The target is the B5 domain of the phenylalanine--tRNA ligase beta subunit from Lactobacillus johnsonii.

Target sequence: RNPSVVKTTVSYINKVLGTELSRAEMEKIFDQLGFTVAGSEDELVVTIPNRRWDISIPADLVEEVGRIYGYDNLKS

Starting minibinder: NELERQLRAARKEFMAIMRDKRLVFEALQAQLEAAGGARGARIERLLAEVRQKFFEMPQPVLERIEALADQQ

The predicted pose of the binder on its target:
């Protein structure tokens, strides 16, 4: 099974989460998860390992960033 | 501020939806790893069906977040 590729932007992730994370902070999160990040500036082209069947759309990446950053835990 | 409250609620709803999806997938994948043969093939078809269903599931709450964020 080929790895999935999901395209999104730093701006979109921050808009949905209400955060101001940098590209570098998002790349760190994706690297910790075993995702490979390409693209430049605002563009994120993220390659997802086959074991993460749950990751297929930009919303999935938004949730991963929010979960690892801890946004939901800090707001509760 | 009402706008901030609505955004907070919508973002929390989004995260809950996506967490529930992730947990369903994790459970099914664990069953797939424990299974083989015909049962494994059935679980793979179920994963594909669940994946398709979840493509659209967060869309209404995402649209609400985007609209509310645009008002700020």
């Amino acid at each position: 099974r080929n790895p999935s590729v999901v395209k999104t932007t730093v701006s979109y992730i921050n808009k949905v989460l209400g955060t101001e994370l940098s590209r570098a902070e998002m790349e760190k999160i994706f690297d910790q998860l075993g995702f490979t990040v390409a693209g430049s500036e605002d563009e994120l082209v993220v390659t997802i390992p086959n074991r993460r069947w749950d990751i297929s759309i930009p919303a999935d990446l938004v949730e991963e960033v929010g979960r690892i950053y801890g946004y939901d835990n800090l707001k509760s | 501020n009402e706008l901030e409250r609505q955004l907070r609620a919508a973002r929390k709803e989004f995260m809950a939806i996506m967490r529930d999806k992730r947990l369903v997938f994790e459970a099914l994948q664990a069953q797939l790893e424990a299974a083989g043969g015909a049962r494994g093939a059935r679980i793979e078809r179920l994963l594909a069906e669940v994946r398709q269903k979840f493509f659209e599931m967060p869309q209404p709450v995402l649209e609400r977040i985007e609209a509310l964020a645009d008002q700020q």

Every structure and every effect on binding described here comes from computation, not experiment.

Round one tests F14Y, and the variant's predicted affinity is lower than that of the starting design, our first template. F14, on the binder's first helix, rests against the target's V16, A59 and V62. Tyrosine keeps those contacts and adds a hydrogen bond to the backbone of A59. The likely trouble is that burying a hydroxyl in this greasy patch costs more than the bond repays. F14 stays.

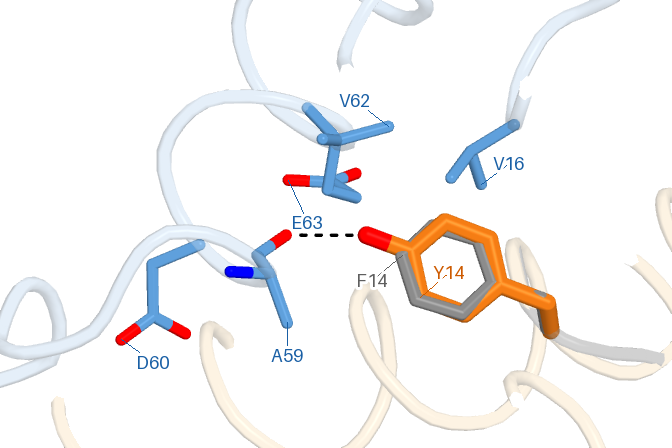
F14Y, with the old side chain in gray, the new one in orange, and target residues V16, A59, D60, V62 and E63 in blue. In every panel, a dashed line is a polar contact in that particular model; a bond that most other predictions lack is treated as absent in the text.

In round two, the combination of M18G, Q29T and E66D seems to hurt predicted binding badly. In the template, M18 lies across the target's A59, D60 and E63, while Q29 touches target W53 and hydrogen bonds to the backbone of target R51. E66, on the second helix, meets the target's Y12 and K15. The variant cannot be placed reliably, so there are no new contacts to compare. Glycine is a natural suspect, since it removes a side chain and tends to loosen helices, but this round cannot separate the three substitutions. None is kept.

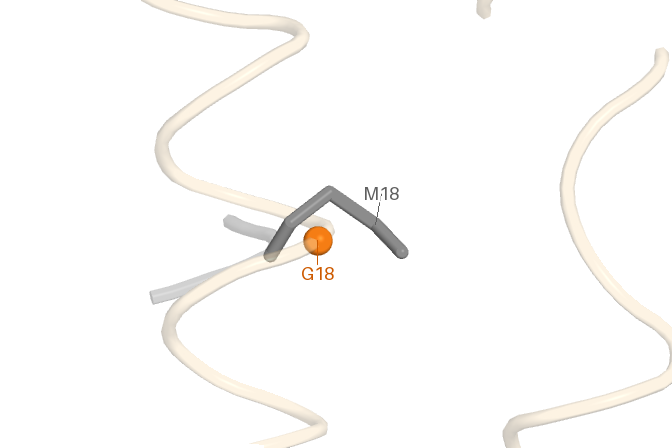
M18G, with the old binder superimposed on the new pose.

The M18Q, F25L and E66D variant of round three is predicted to bind about as well as the template. Q18 stays against the target's A59 and E63 and hydrogen bonds to D60 and the A59 backbone, suggesting that a flexible polar chain can stand in for methionine. L25 keeps the phenylalanine's contact with target D54 but loses W53. D66 gives up the hydrogen bond to target Y12 and forms a salt bridge with K15. The template is unchanged.

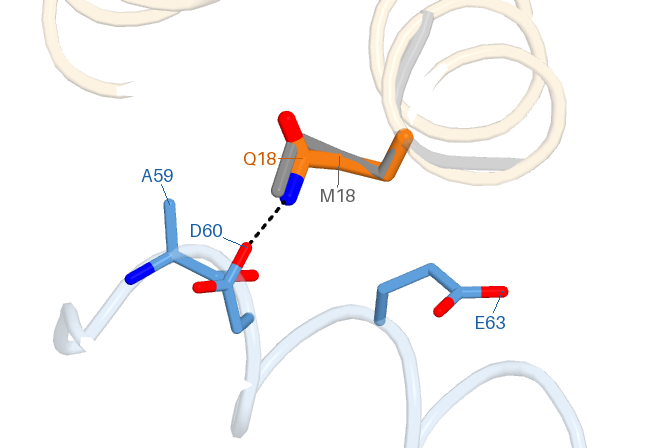
M18Q beside the target's A59, D60 and E63.

Round four's substitution, Q29I, is expected to raise affinity for the target. Isoleucine loses the hydrogen bond to the backbone of target R51 but still leans on W53, which the binder's E44 now touches too. Binder P58 also gains a contact with target A59. Perhaps holding a long, flexible glutamine in place costs more than its hydrogen bond is worth. The Q29I variant becomes the template.

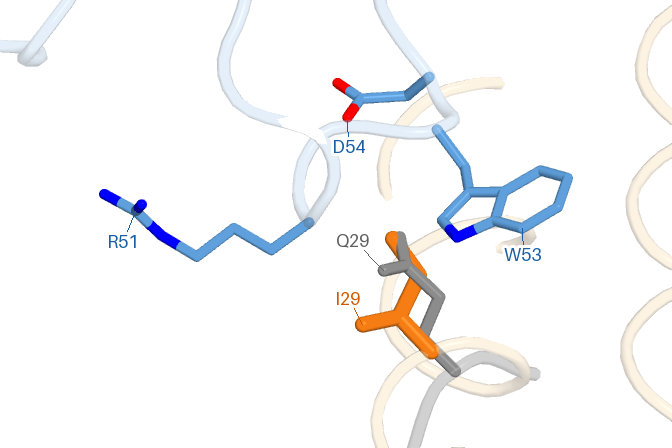
Q29I beside the target's R51, W53 and D54.

Round five examines F25M, and modelled binding is essentially unaffected. Methionine covers the target's W53 and D54 just as phenylalanine does, so an aromatic ring seems unnecessary here. One helical turn away, binder K21 gains hydrogen bonds to target S56 and the D54 backbone, while binder P58 loses its contact. The template keeps F25.

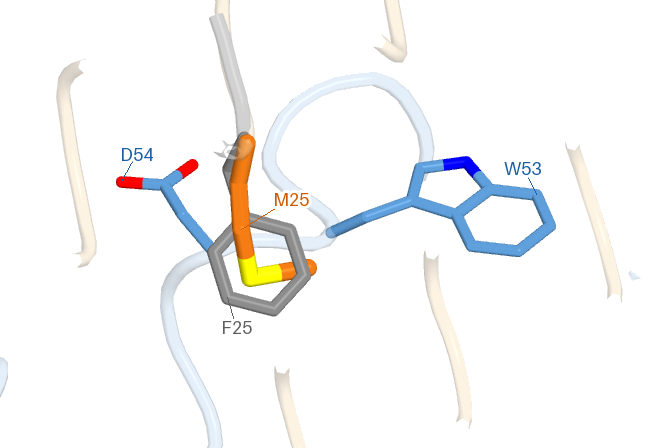
F25M beside the target's W53 and D54.

Variant L47M, in round six, has a predicted affinity similar to the template's. Position 47 reaches from the second helix to target W53, and both side chains lie against that tryptophan. Either medium-sized hydrophobic residue appears to serve, and L47 stays.

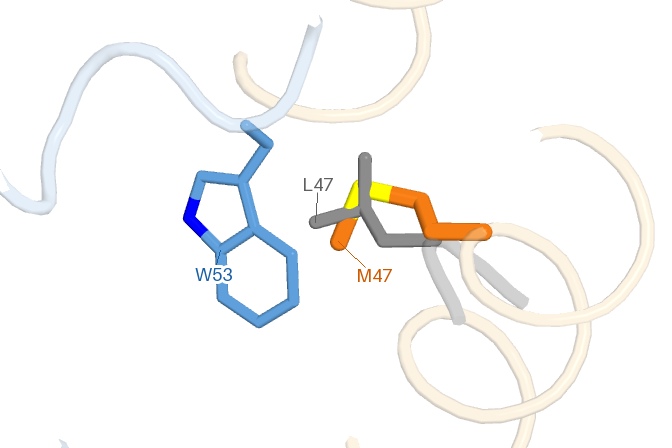
L47M beside the target's W53.

In round seven, the R19A change seems to do little to computed binding. R19, on the first helix, only grazes target E63, and alanine does the same. An arginine near a glutamate can look valuable, but this pair forms no steady salt bridge, which probably explains why the charge is not missed. The substitution is not carried forward.

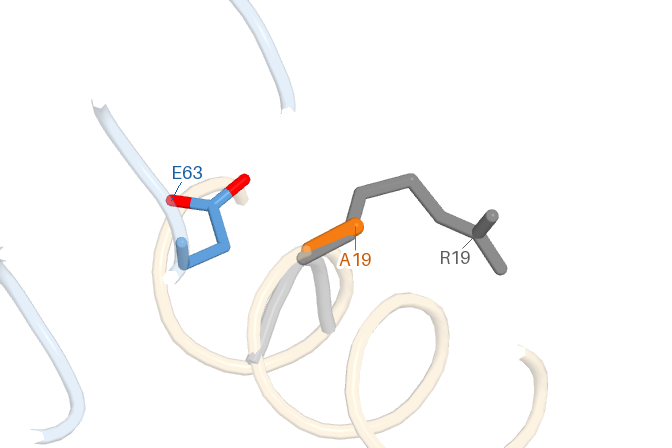
R19A near the target's E63.

The E66D variant of round eight is predicted to be much like the template in binding. Now on its own, the shorter acid makes the same trade as in round three, losing the hydrogen bond to target Y12 and pairing with the charge of K15. The binder's A69 also slips off that lysine. Gains and losses apparently cancel, and E66 remains.

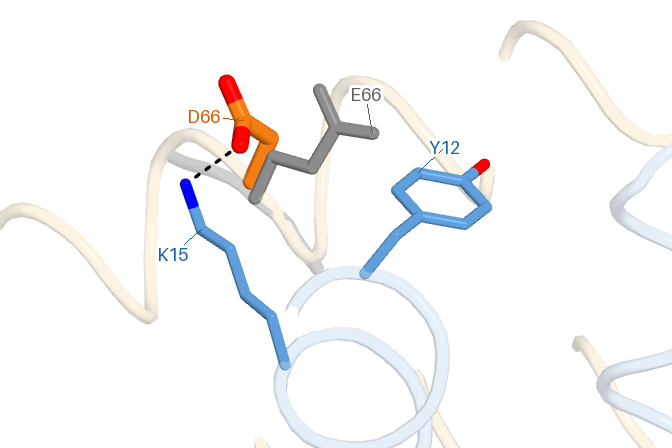
E66D beside the target's Y12 and K15.

In round nine, R11V is expected to lower affinity sharply. From the first helix, R11 hydrogen bonds to the backbone of the target's K15 and V16 and lies along V16 and L17. These residues sit at the end of a target helix, where exposed carbonyls typically welcome a positively charged donor. Valine has neither the reach nor the donor groups, which plausibly explains why no trustworthy pose emerges. R11 stays.

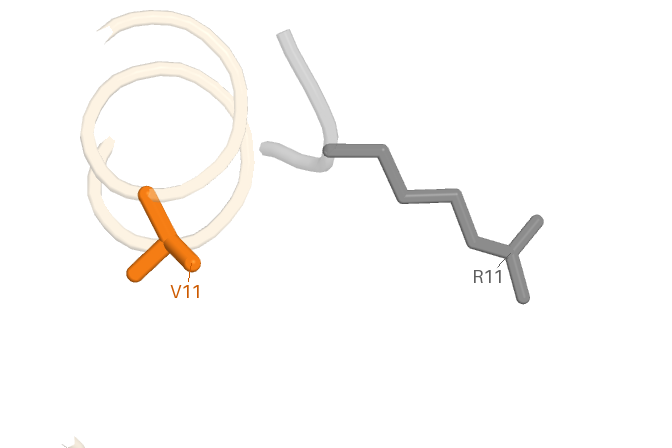
R11V, with the old binder superimposed on the new pose.

Round ten looks at I29S, which leaves predicted binding about where it is. Serine only brushes the target's R51 and W53, and binder E44 loses its contact with the tryptophan. That so small a residue matches isoleucine suggests that round four's gain owes more to removing glutamine than to adding hydrophobic bulk. The template keeps I29.

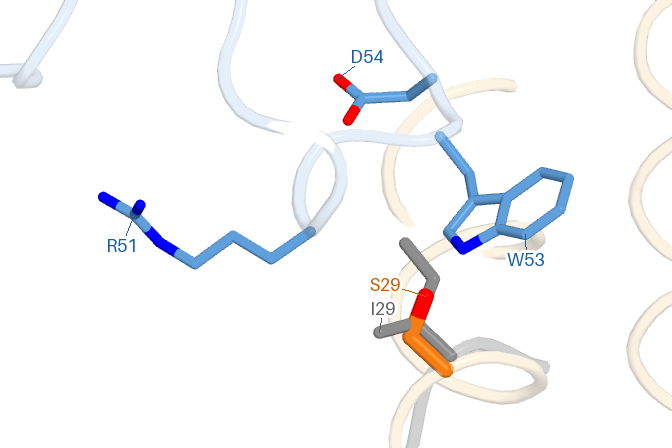
I29S near the target's R51, W53 and D54.

Round eleven's variant carries F25M, F54Y and A69V, and its predicted affinity is higher than the template's. M25 still covers the target's W53 and D54, and binder K21 again hydrogen bonds to target S56 and the D54 backbone. On the second helix, Y54 skims target I57, where phenylalanine has no lasting contact, and V69 puts a larger side chain than alanine against target K15. Binder E66 loses its bond to target Y12. F25M alone is neutral in round five, so the gain may come from the other substitutions or from the combination, and the contacts do not settle which. All three enter the template.

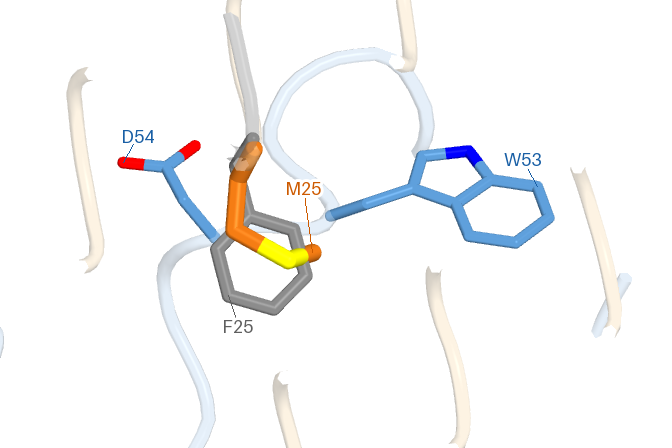
F25M beside the target's W53 and D54.

In round twelve, R19K, D20Q and E44K together seem to make no real difference to modelled binding. Position 19 still just grazes target E63, and position 20 has no regular partner before or after. Reversing the charge at 44, on the second helix, removes a salt bridge to target R1 but preserves the contact with W53. That bridge may be worth little, or new contacts from the binder's R8 and K12 to target S76 may offset its loss. The template stands.

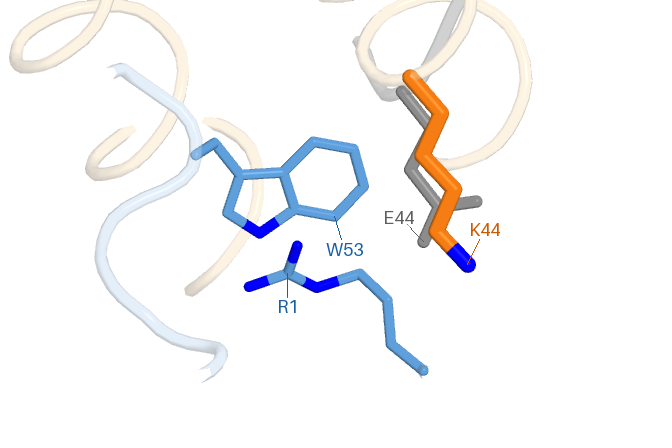
E44K with the target's R1 and W53.

The M18F, A27G and I29T variant of round thirteen is predicted to be a far weaker binder than the template. F18 retains methionine's contacts with the target's A59, D60 and E63 and adds I57. Position 27 stays clear of the target, and T29, like isoleucine, rests on target W53. Elsewhere, binder K21 loses its bond to target S56, and binder E44 leaves W53. A rigid ring may fit poorly at 18, or glycine may destabilize the first helix, but neither idea is tested alone. All three substitutions are dropped.

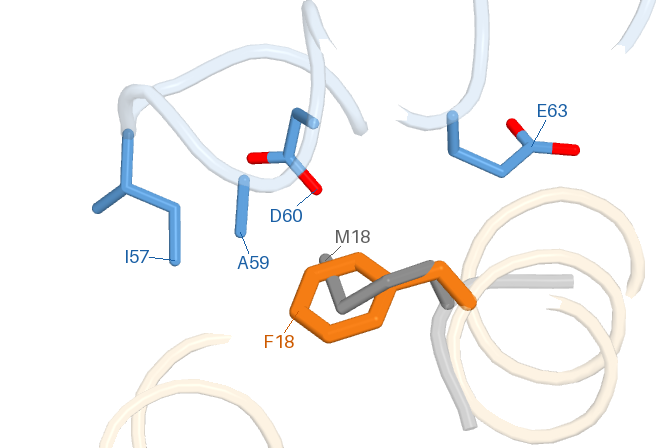
M18F among the target's I57, A59, D60 and E63.

R19K by itself, in round fourteen, is expected to leave affinity intact. Lysine makes the same glancing contact with target E63 as arginine, and no other contact shifts. Together with the alanine result, this suggests that position 19 contributes little. R19 stays.

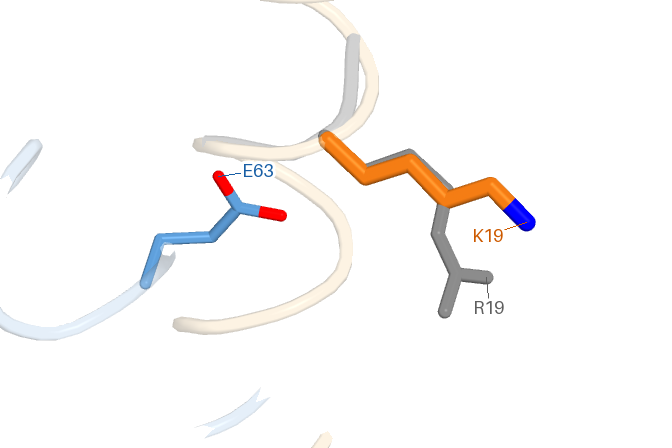
R19K near the target's E63.

Round fifteen examines M15N, K21Y and R22Y, and predicted binding is greatly diminished. All three sit on the first helix, facing an acidic stretch of the target. M15 lies against target E63 and G66, whereas asparagine hardly reaches E63. Y21 keeps lysine's bond to the target's D54 backbone but loses the salt bridge to D60 and the bond to S56. Y22 forfeits arginine's salt bridges to target E63 and E64 and only skims R52 and D54. Lost charge pairing is a likely cause, though lost packing at 15 could share the blame. The template is retained.

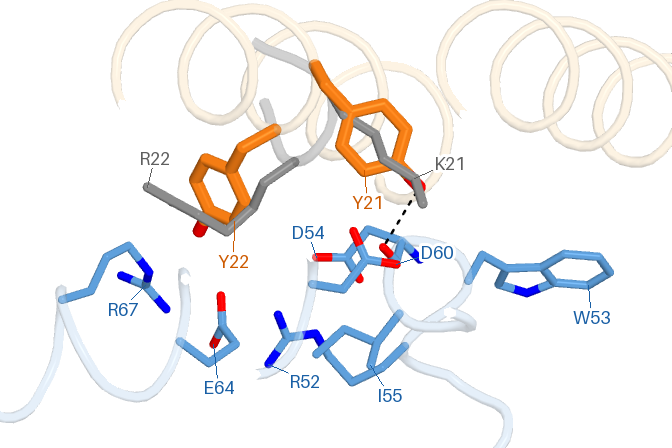
K21Y and R22Y with target residues including R52, D54, D60, E64 and R67.

The variant with M25F, L47M and E66D, in round sixteen, has a computed affinity close to the template's. Positions 25 and 47 keep their contacts with target W53. D66 forms a salt bridge with target K15 while the binder's D70 loses its own, so the lysine in effect changes partners. The result fits the earlier tolerance at all three positions, and nothing is carried forward.

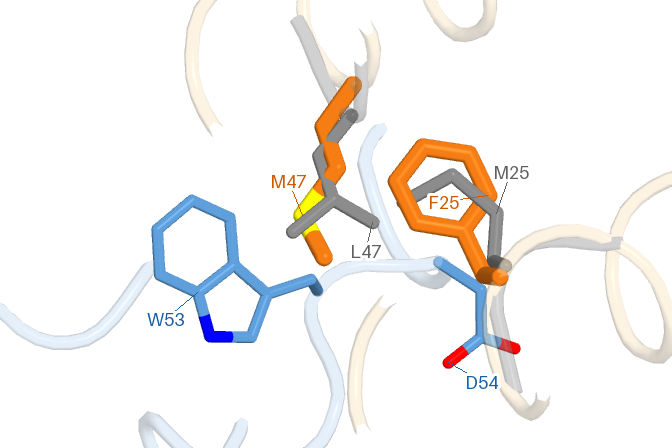
M25F and L47M with the target's W53 and D54.

In round seventeen, the R11Y change seems to hurt predicted binding. Tyrosine keeps the contact with target L17 and reaches L74, but it loses the packing against V16 and the hydrogen bonds to the K15 and V16 backbone. The penalty is milder than for valine, so a large side chain may recover part of arginine's contribution without replacing its bonds. R11 stays again.

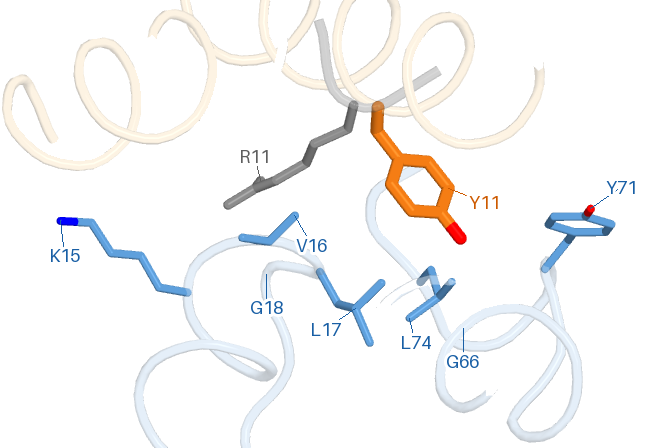
R11Y with target residues including K15, V16, L17 and L74.

The I29T variant of round eighteen is predicted to be a slightly stronger binder than the template. Threonine sits against target W53 as isoleucine does, and the contacts offer no explanation for the small gain. The result does suggest that T29 is not the source of the large losses in rounds two and thirteen. The substitution is kept.

That makes this variant the best design overall. It differs from the start by F25M, Q29T, F54Y and A69V, and it is predicted to bind far better, with a confidently modelled interface.

Final sequence: NELERQLRAARKEFMAIMRDKRLVMEALTAQLEAAGGARGARIERLLAEVRQKYFEMPQPVLERIEALVDQQ

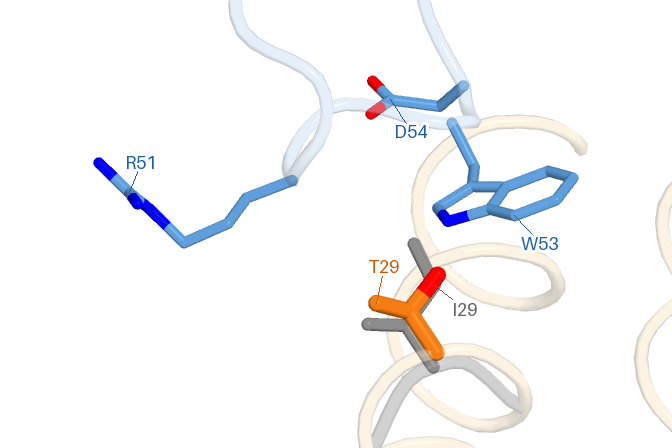
I29T beside the target's R51, W53 and D54.



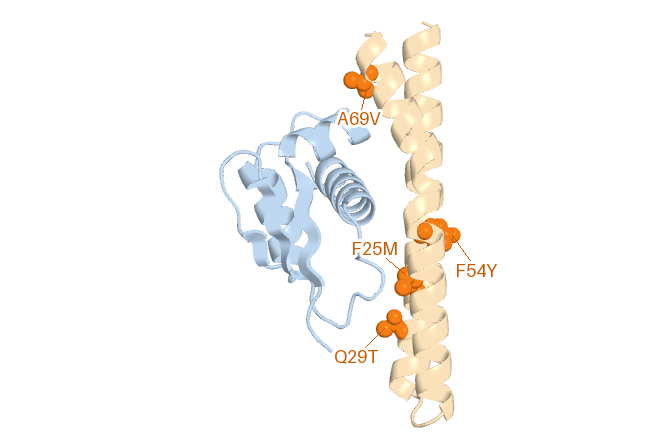
The final complex, with the target in pale blue, the binder in pale orange, and side chains that differ from the start as orange spheres.

The predictions favor a binder whose first helix combines snug packing with well-placed positive charge. They prefer arginine at 11, bonding to the backbone of the target's K15 and V16, and phenylalanine over tyrosine at 14, against target V16, A59 and V62. Position 18 appears to suit a flexible chain such as methionine or glutamine. M15, K21 and R22, tested only as a group, are worth keeping opposite the target's acidic D60, E63 and E64.

Around target W53 the predictions allow more freedom: phenylalanine or methionine at binder position 25, leucine or methionine at 47, and threonine, isoleucine or serine rather than glutamine at 29, with threonine slightly ahead of isoleucine. Y54 and V69 are favored as part of a set with M25, either acid serves at 66 beside target K15, and position 19 is permissive. The substitutions to avoid are those that remove R11's backbone bonds or put a hydroxyl on F14. On the less direct evidence of combined substitutions, the predictions also argue against glycine in the first helix, a rigid ring at 18, and tyrosines in place of the charges at 21 and 22.